# Nanobody variants against a TetR family transcriptional regulator

Target, a TetR family transcriptional regulator: MGRPRTFDIDAAVDRAMELFWRQGFEATSTEDLVGGLGIARGSLYKAFGSKEQLYALALRRYCQRHAVGLIEVLDRAEQVRPAIRAVLLELVEADLADPELGCLLVNAATERSAHPDTVQQVSRTMGQIESALAGALERARVRGEIAADKKPQELAQFLTTFLQGLRVMGKARADRAFLDNAVEVALGALD

Starting nanobody, numbered sequentially along its chain: EVQLVESGGGLVQPGGSLTLSCAASGFPSTLRVSAWYRQAPGKKRELVAYINSSGLAKYMDSVKGRFTISRDNAKNSVYLQMNSLRAEDTAVYYCAKVVYEYSLEYDELVDYWGQGTLVTVSS

The predicted pose of the binder on its target:
């Protein structure tokens, strides 16, 4: 019996992430993963253990591709309002380009609310985004970009909540005018 | 297995034209933003032009009206038509792909880079 062919783990996780993102955890069968990843069923289980373990890796990969950059942009922002606006409008563009996808973090939290490991992954990433927003807003307040009476923690809580609602409405109502108007109103909180 | 392969660089006289091509393969479908950067000797790499996810093209001021970025989604290719070339356009040109337009602001946030193609404009 010959040794199974080695395959690219990272590429396989990327492909799994796209399948789970589009179809959800429950609707993605093992056969879908075998076909979509182009690897034998035995290799899938040997490399990843289970569908649940592969889903956890896929969710981590999503955060690396889609959340880390957002956090970095906010951490480095010299002007917080343009930075937040750019982030929110890019999410609008992403959702209009493929309304079926939305945010994998939101999808995971809603589909798998009874699964503590999934909920912890989502909560951790949302906390990191909230912290990045609060930090950017605090720096903006110190340098006078936003008024001294603004409360960065409360604004960050609002924007973190708003951001996820925006992603849900991007799926439910893929309407540029609707989404753009919501972004402008949300940015008004900084005024 | 994501690959970005640039071609079309070379030596050209001032006022001349070149078309750069970037063929992409194996990349995730969410990488919808494509860009061209350049790096002149001894200078920082700079964003030249990009096409965002909605297909809107944007350019740095010094190349507006001379350069045109376009893409062919069916061939997974991005092009940079460079006209009225000047000596200051001499640089290594890099193709890049990102998920989000705001990632273009920082080199370390670019998801994928090509290997670069040299453009030399000399009299």
């Amino acid at each position: 019996m010959g040794r199974p062919r080695t395959f690219d783990i990272d590429a396989a996780v990327d492909r799994a992430m796209e399948l789970f993102w589009r179809q959800g955890f429950e609707a993605t069968s093992t056969e879908d993963l075998v076909g979509g990843l182009g690897i034998a069923r035995g290799s899938l289980y040997k490399a990843f253990g289970s569908k649940e373990q592969l889903y956890a890796l896929a969710l981590r990969r999503y955060c690396q591709r889609h959340a880390v950059g957002l956090i970095e942009v906010l951490d480095r922002a010299e002007q917080v309002r343009p930075a937040i606006r750019a982030v929110l409008l890019e999410l609008v563009e992403a959702d209009l380009a493929d309304p079926e996808l939305g945010c994998l973090l939101v999808n995971a939290a809603t589909e798998r609310s009874a699964h503590p490991d999934t909920v912890q992954q989502v909560s951790r990433t949302m906390g990191q985004i909230e912290s990045a927003l609060a930090g950017a807003l605090e720096r903006a307040r110190v340098r006078g970009e936003i008024a001294a009476d603004k409360k960065p923690q409360e604004l960050a809580q609002f924007l973190t909540t708003f951001l996820q609602g925006l992603r849900v409405m991007g799926k439910a109502r893929a309407d540029r005018a609707f989404l753009d108007n919501a972004v402008e109103v949300a940015l008004g909180a900084l005024d | 297995e994501v690959q970005l392969v640039e071609s079309g660089g070379g030596l050209v006289q001032p006022g001349g034209s070149l078309t750069l091509s970037c063929a992409a393969s194996g990349f995730p479908s969410t990488l919808r933003v494509s860009a061209w950067y350049r790096q002149a000797p001894g200078k920082k790499r700079e964003l030249v032009a990009y096409i965002n996810s909605s297909g809107l093209a944007k350019y740095m001021d010094s190349v507006k009206g001379r350069f045109t970025i376009s893409r062919d989604n069916a061939k997974n290719s991005v092009y940079l038509q460079m006209n009225s070339l000047r000596a200051e356009d001499t640089a290594v040109y890099y193709c890049a792909k990102v998920v989000y337009e705001y990632s273009l602001e920082y080199d370390e946030l670019v998801d994928y880079w090509g290997q670069g193609t040299l453009v030399t404009v000399s009299s």

Every structure and outcome here was computed by a predictive model, and none was measured.

## T30M and R32M

Bearing T30M and R32M in CDR1, the binder was predicted to bind far less strongly than the starting template and had no reliable pose. Its Thr30 had rested against target Trp21, while Arg32 had touched target Ala97 and formed a salt bridge with Asp98. Methionine cannot replace that charge pair, though either edit could have been responsible.

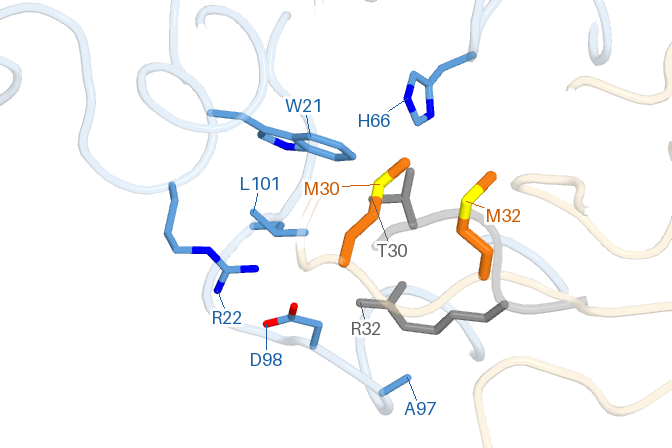
T30M and R32M, with old side chains gray, new ones orange and target residues, including Trp21, Ala97 and Asp98, blue. Each close-up shows one of several predicted models, with close polar atoms joined by dashes; a bond that most other predictions lack is treated as absent in the text.

## V99W and S103T

In the V99W and S103T variant, predicted binding was stronger than in the template. Within CDR3, Val99 had touched only target His66, whereas the larger Trp99 also reached Arg65. Thr103 met target Gly69, where serine had made no lasting contact, and binder Ser53 gained a hydrogen bond to target Glu90. Broader packing probably helped, and both edits entered the template with their contributions unresolved.

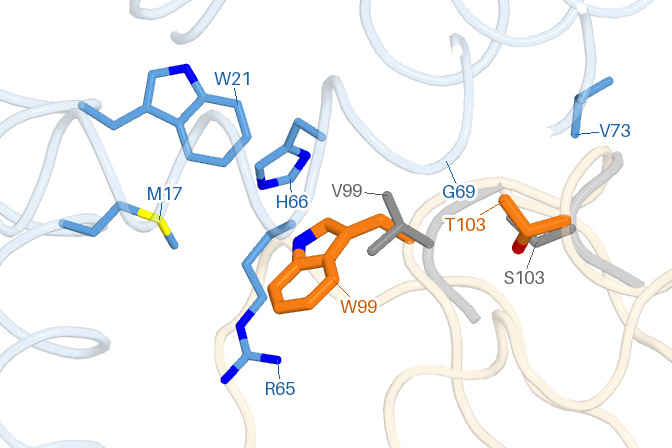
V99W and S103T beside target Arg65, His66 and Gly69.

## E101D and Y102H

Following E101D and Y102H, the modelled complex showed severely impaired binding and no dependable arrangement. Binder Tyr102 had covered Leu70, Val73, Val87 and Glu90 on the target's helices. The smaller, more polar histidine may have suited this largely hydrophobic patch poorly, while Asp101 kept the negative charge that had sat near target Glu90.

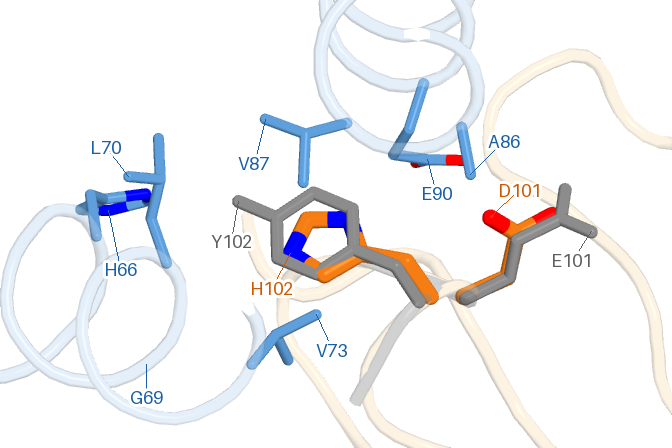
E101D and Y102H near target Leu70, Val73, Val87 and Glu90.

## S54D and Y102W

By the model's reckoning, the S54D and Y102W design was a weaker binder than the template. In CDR2, Ser54's hydrogen bond to target Glu93 gave way to a close approach of like charges. Trp102 kept tyrosine's partners, adding target Leu91 and a backbone hydrogen bond to Glu90, but binder Ser53, Thr103 and Tyr112 lost contacts. Repulsion, the bulkier ring or both could explain the decline.

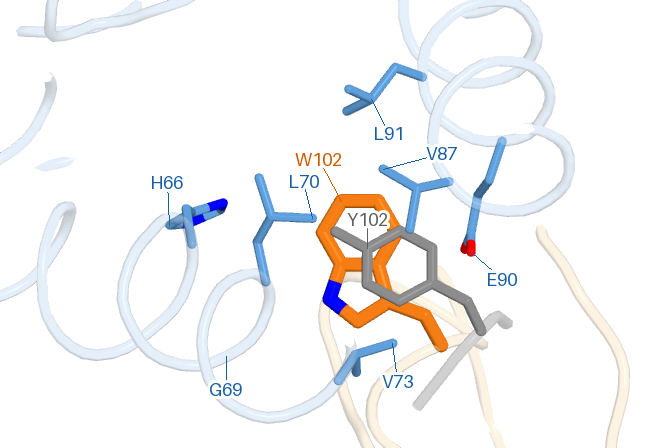
Y102W among target Leu70, Val73, Val87, Glu90 and Leu91.

## L56I

Bearing L56I, the binder was expected to bind with essentially unchanged strength. Neither side chain at this CDR2 position engaged the target consistently, which probably made the difference in branching immaterial. The template kept leucine.

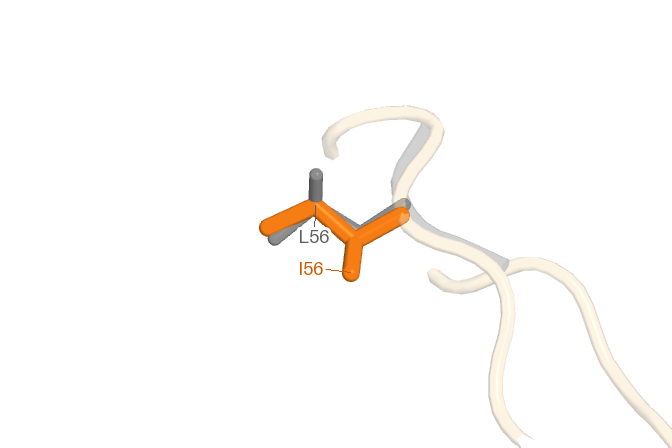
L56I, with no target residue close enough to be drawn.

## Y102K and D111Q

In the Y102K and D111Q variant, computed binding was far weaker than in the template, and the binder could not be placed with confidence. Lysine replaced the ring that had covered target Leu70, Val73 and Val87 with a charge that is costly to bury. Binder Asp111 had only grazed target Arg65, making Y102K the likelier cause.

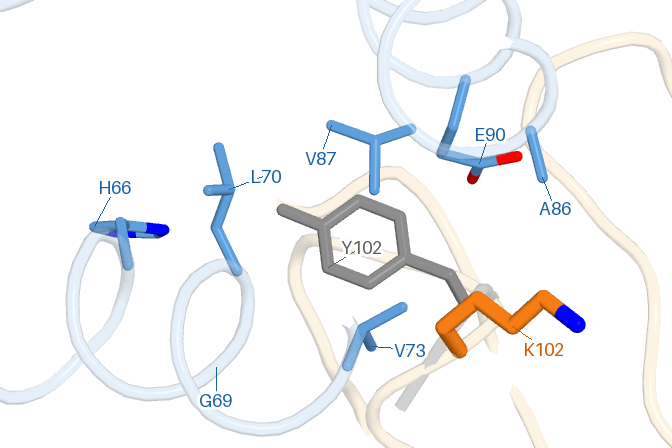
Y102K near target Leu70, Val73 and Val87.

## W99E

Following W99E, predicted binding was greatly impaired, and no trustworthy pose emerged. Binder Trp99 had lain against target Arg65 and His66. Although glutamate might have paired with the arginine, this lone edit suggested that the site needed nonpolar packing, which valine had also offered.

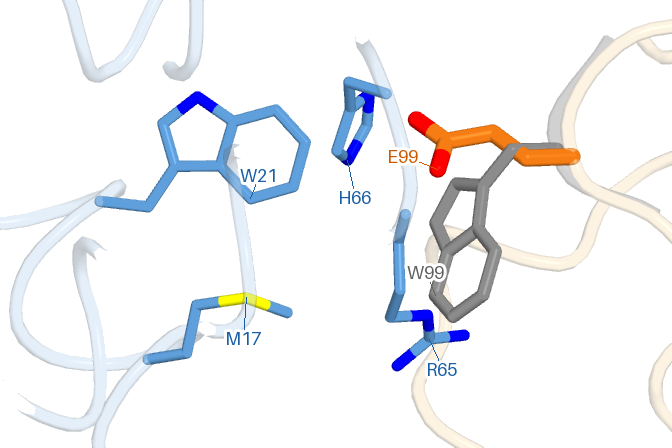
W99E beside target Met17, Trp21, Arg65 and His66.

## S54Y

The model rated the S54Y design a weaker binder than the template. Tyrosine exchanged serine's hydrogen bond to target Glu93 for packing against Glu93, Leu96 and Ala97. Binder Gly26 gained a backbone hydrogen bond to target Arg15, but binder Arg32 lost target Ala97 and Ser53 lost its bond to target Glu90. The large ring apparently disturbed more than it contributed.

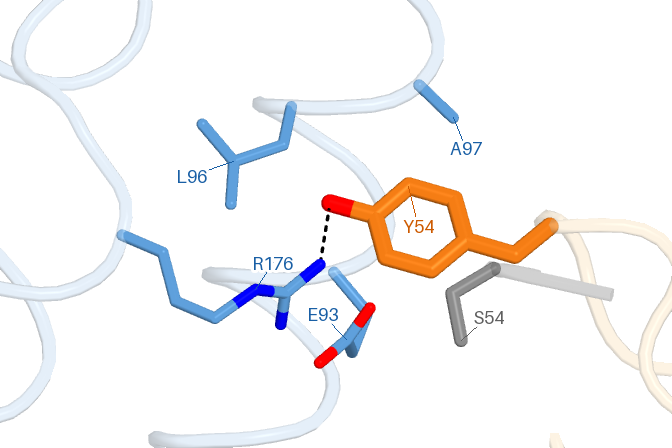
S54Y with target Glu93, Leu96, Ala97 and Arg176.

## T30V and Y112S

Bearing T30V and Y112S, the binder was predicted to bind less strongly. Valine preserved threonine's packing against target Glu18, Trp21 and Leu101, whereas Ser112 lost tyrosine's hydrogen bond to target Arg65. Binder Glu1 and Phe27 picked up contacts around target Asp14, while Arg32 left target Ala97. The missing hydrogen bond offered a plausible explanation, but neither edit was tested alone.

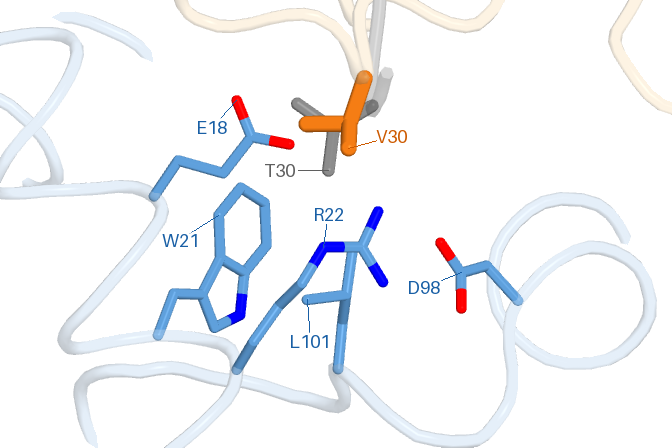
T30V beside target Glu18, Trp21 and Leu101.

## T30G

In the T30G variant, the modelled association was weaker than in the template. Glycine, having no side chain, gave up the contacts with target Glu18, Trp21 and Leu101, and may also have loosened CDR1. A new contact between binder Trp99 and target Trp21 apparently did not compensate.

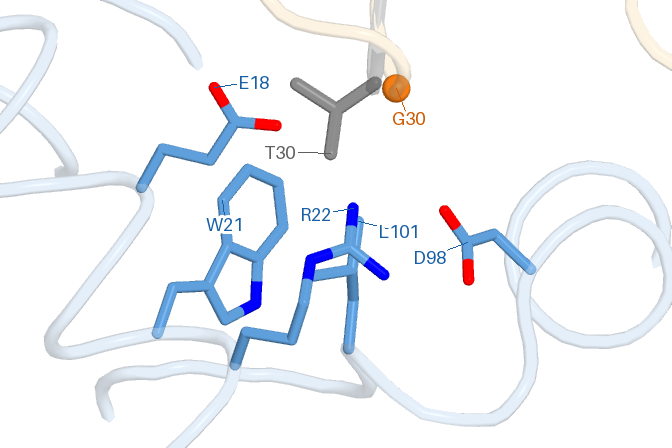
T30G near target Glu18, Trp21 and Leu101.

## L56I and E101Q

Following L56I and E101Q, the complex showed improved predicted binding, and this design became the template. Gln101 still lay against target Glu90, without glutamate's like charge. Binder Ser54 gained a hydrogen bond to target Arg176, while Tyr112 lost its bond to target Arg65. Because Ile56 made no persistent contact and had been neutral alone, relief of repulsion at position 101 was the probable cause.

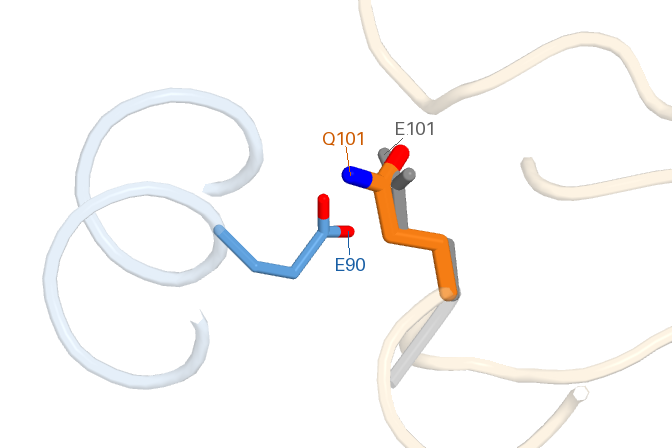
E101Q beside target Glu90.

## R32W and S53N

By the model's reckoning, the R32W and S53N design was a far weaker binder than the template. Arg32's salt bridge to target Asp98 disappeared, as did Ser53's contacts with target Glu90 and Glu93. The binder shifted, setting Trp32 against target Arg65 and leaving Asn53 without a regular partner. The original polar pairings may have helped fix its orientation.

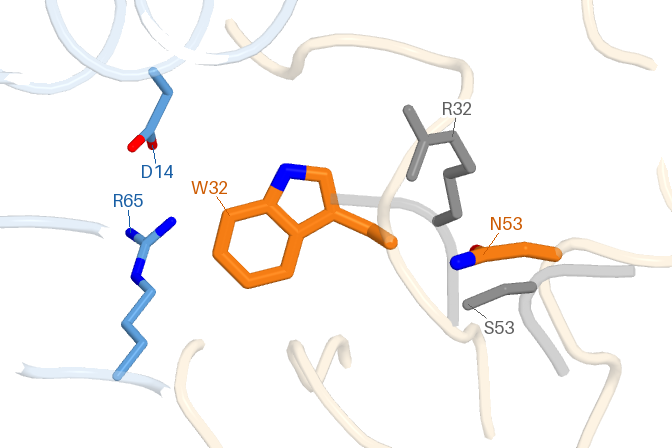
R32W and S53N with target Asp14 and Arg65, the old binder overlaid on the new pose.

## R32V

Bearing R32V, the binder was computed to bind less strongly. The short, neutral valine kept neither the salt bridge to target Asp98 nor the contact with Ala97. Binder Ser29, Thr30 and Ser53 also lost contacts, although Tyr102 gained a backbone hydrogen bond to target Glu90. This single edit supported an anchoring role for arginine.

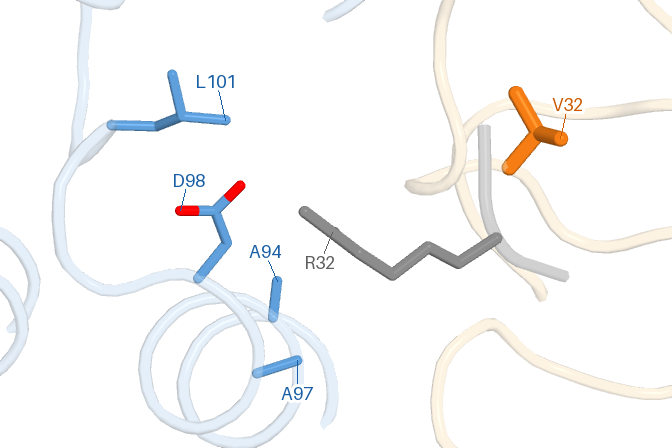
R32V near target Ala97 and Asp98.

## Q101A

In the Q101A variant, predicted binding was far stronger than in the template, and the edit was carried forward. Alanine kept the contact with target Glu90 and added a backbone hydrogen bond to it. Binder Asn52 and Ser54 now rested against target Glu93, and Ser53 against target Ala94. Trimming the side chain probably let CDR2 and CDR3 settle closer to this helix.

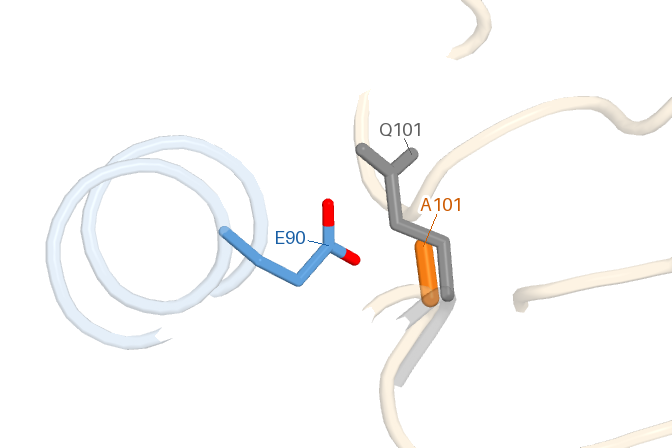
Q101A beside target Glu90.

## S29T and L109R

Following S29T and L109R, the modelled complex showed sharply impaired binding. Binder Ser29 had only brushed target Glu18 and Arg22, whereas threonine hydrogen-bonded to both. Leu109 had contacted target Glu72 and Arg76; arginine formed a salt bridge with the former but left the latter. Elsewhere some packing was gained, while hydrogen bonds from binder Thr30 to target Glu18 and from Ser54 to target Arg176 disappeared. These mixed changes did not explain so large a decline.

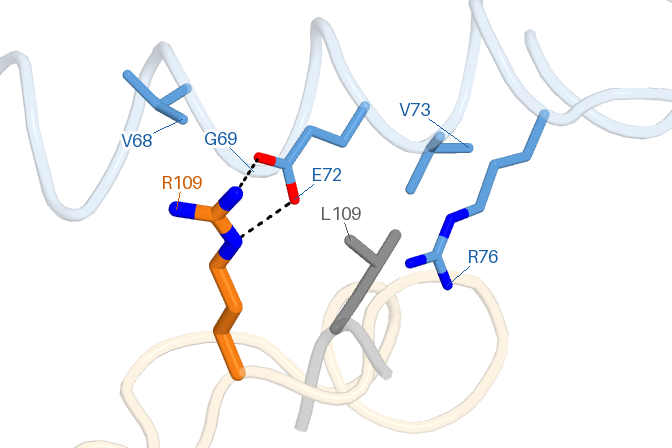
L109R near target Glu72, Val73 and Arg76.

## T30I and Y102R

The model judged the T30I and Y102R design a far weaker binder than the template and found no convincing placement. Isoleucine lacked the hydroxyl of Thr30, which had hydrogen-bonded to target Glu18. Arginine introduced charge where Tyr102 had covered target Leu70, Val73, Ala86, Val87 and Leu91. Both changes could have contributed.

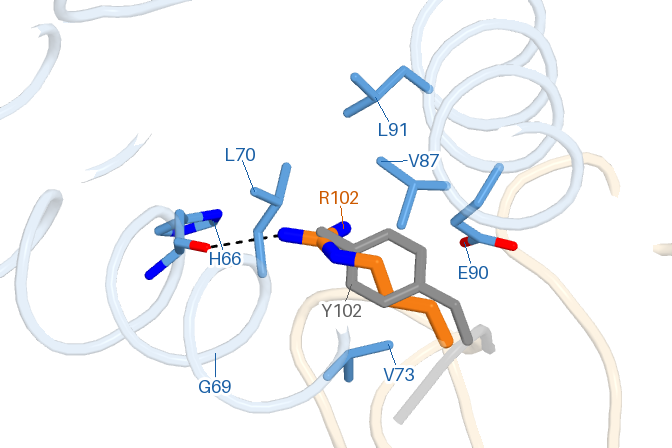
Y102R near target Leu70, Val73, Val87 and Leu91.

## The resulting design and the target's preferences

The best design carried V99W, S103T, L56I and E101A, the last by way of glutamine. It had a confidently modelled interface and was predicted to bind far more strongly than the start.

Its sequence: EVQLVESGGGLVQPGGSLTLSCAASGFPSTLRVSAWYRQAPGKKRELVAYINSSGIAKYMDSVKGRFTISRDNAKNSVYLQMNSLRAEDTAVYYCAKVWYAYTLEYDELVDYWGQGTLVTVSS

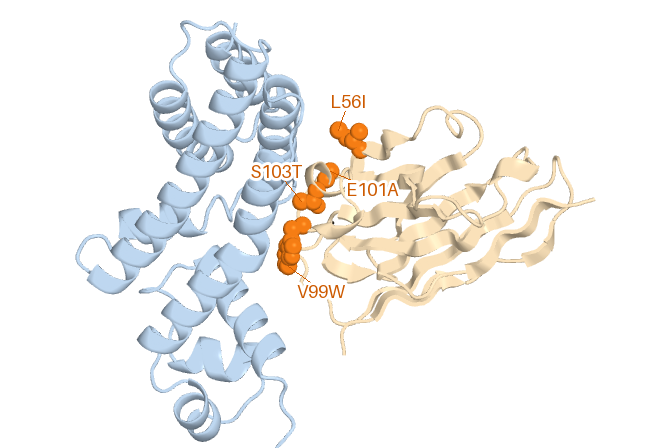
The whole complex, with the target pale blue, the binder pale orange and side chains that differ from the start as orange spheres.

The predictions favored an aromatic CDR3 spread across the target's helices: Trp99 against target Arg65 and His66, Tyr100 hydrogen-bonded to target His66, and Tyr102 over the hydrophobic patch around target Leu70 and Val87. Every design replacing Tyr102 fared worse, though each carried a second edit. Binder Tyr106, Glu108 and Leu109 gathered around target Arg76, with Glu108 supplying a salt bridge, but none was tested alone.

Beside target Glu90 and Glu93, the predictions preferred small, uncharged binder residues: alanine at 101 and hydrogen-bonding serines at 53 and 54. In CDR1 they favored Thr30 against target Glu18 and Trp21, and Arg32 paired with target Asp98. They argued against acidic side chains at binder positions 54, 99 and 101, bulk at 54, positive charge at 102, and removing the side chain at 30.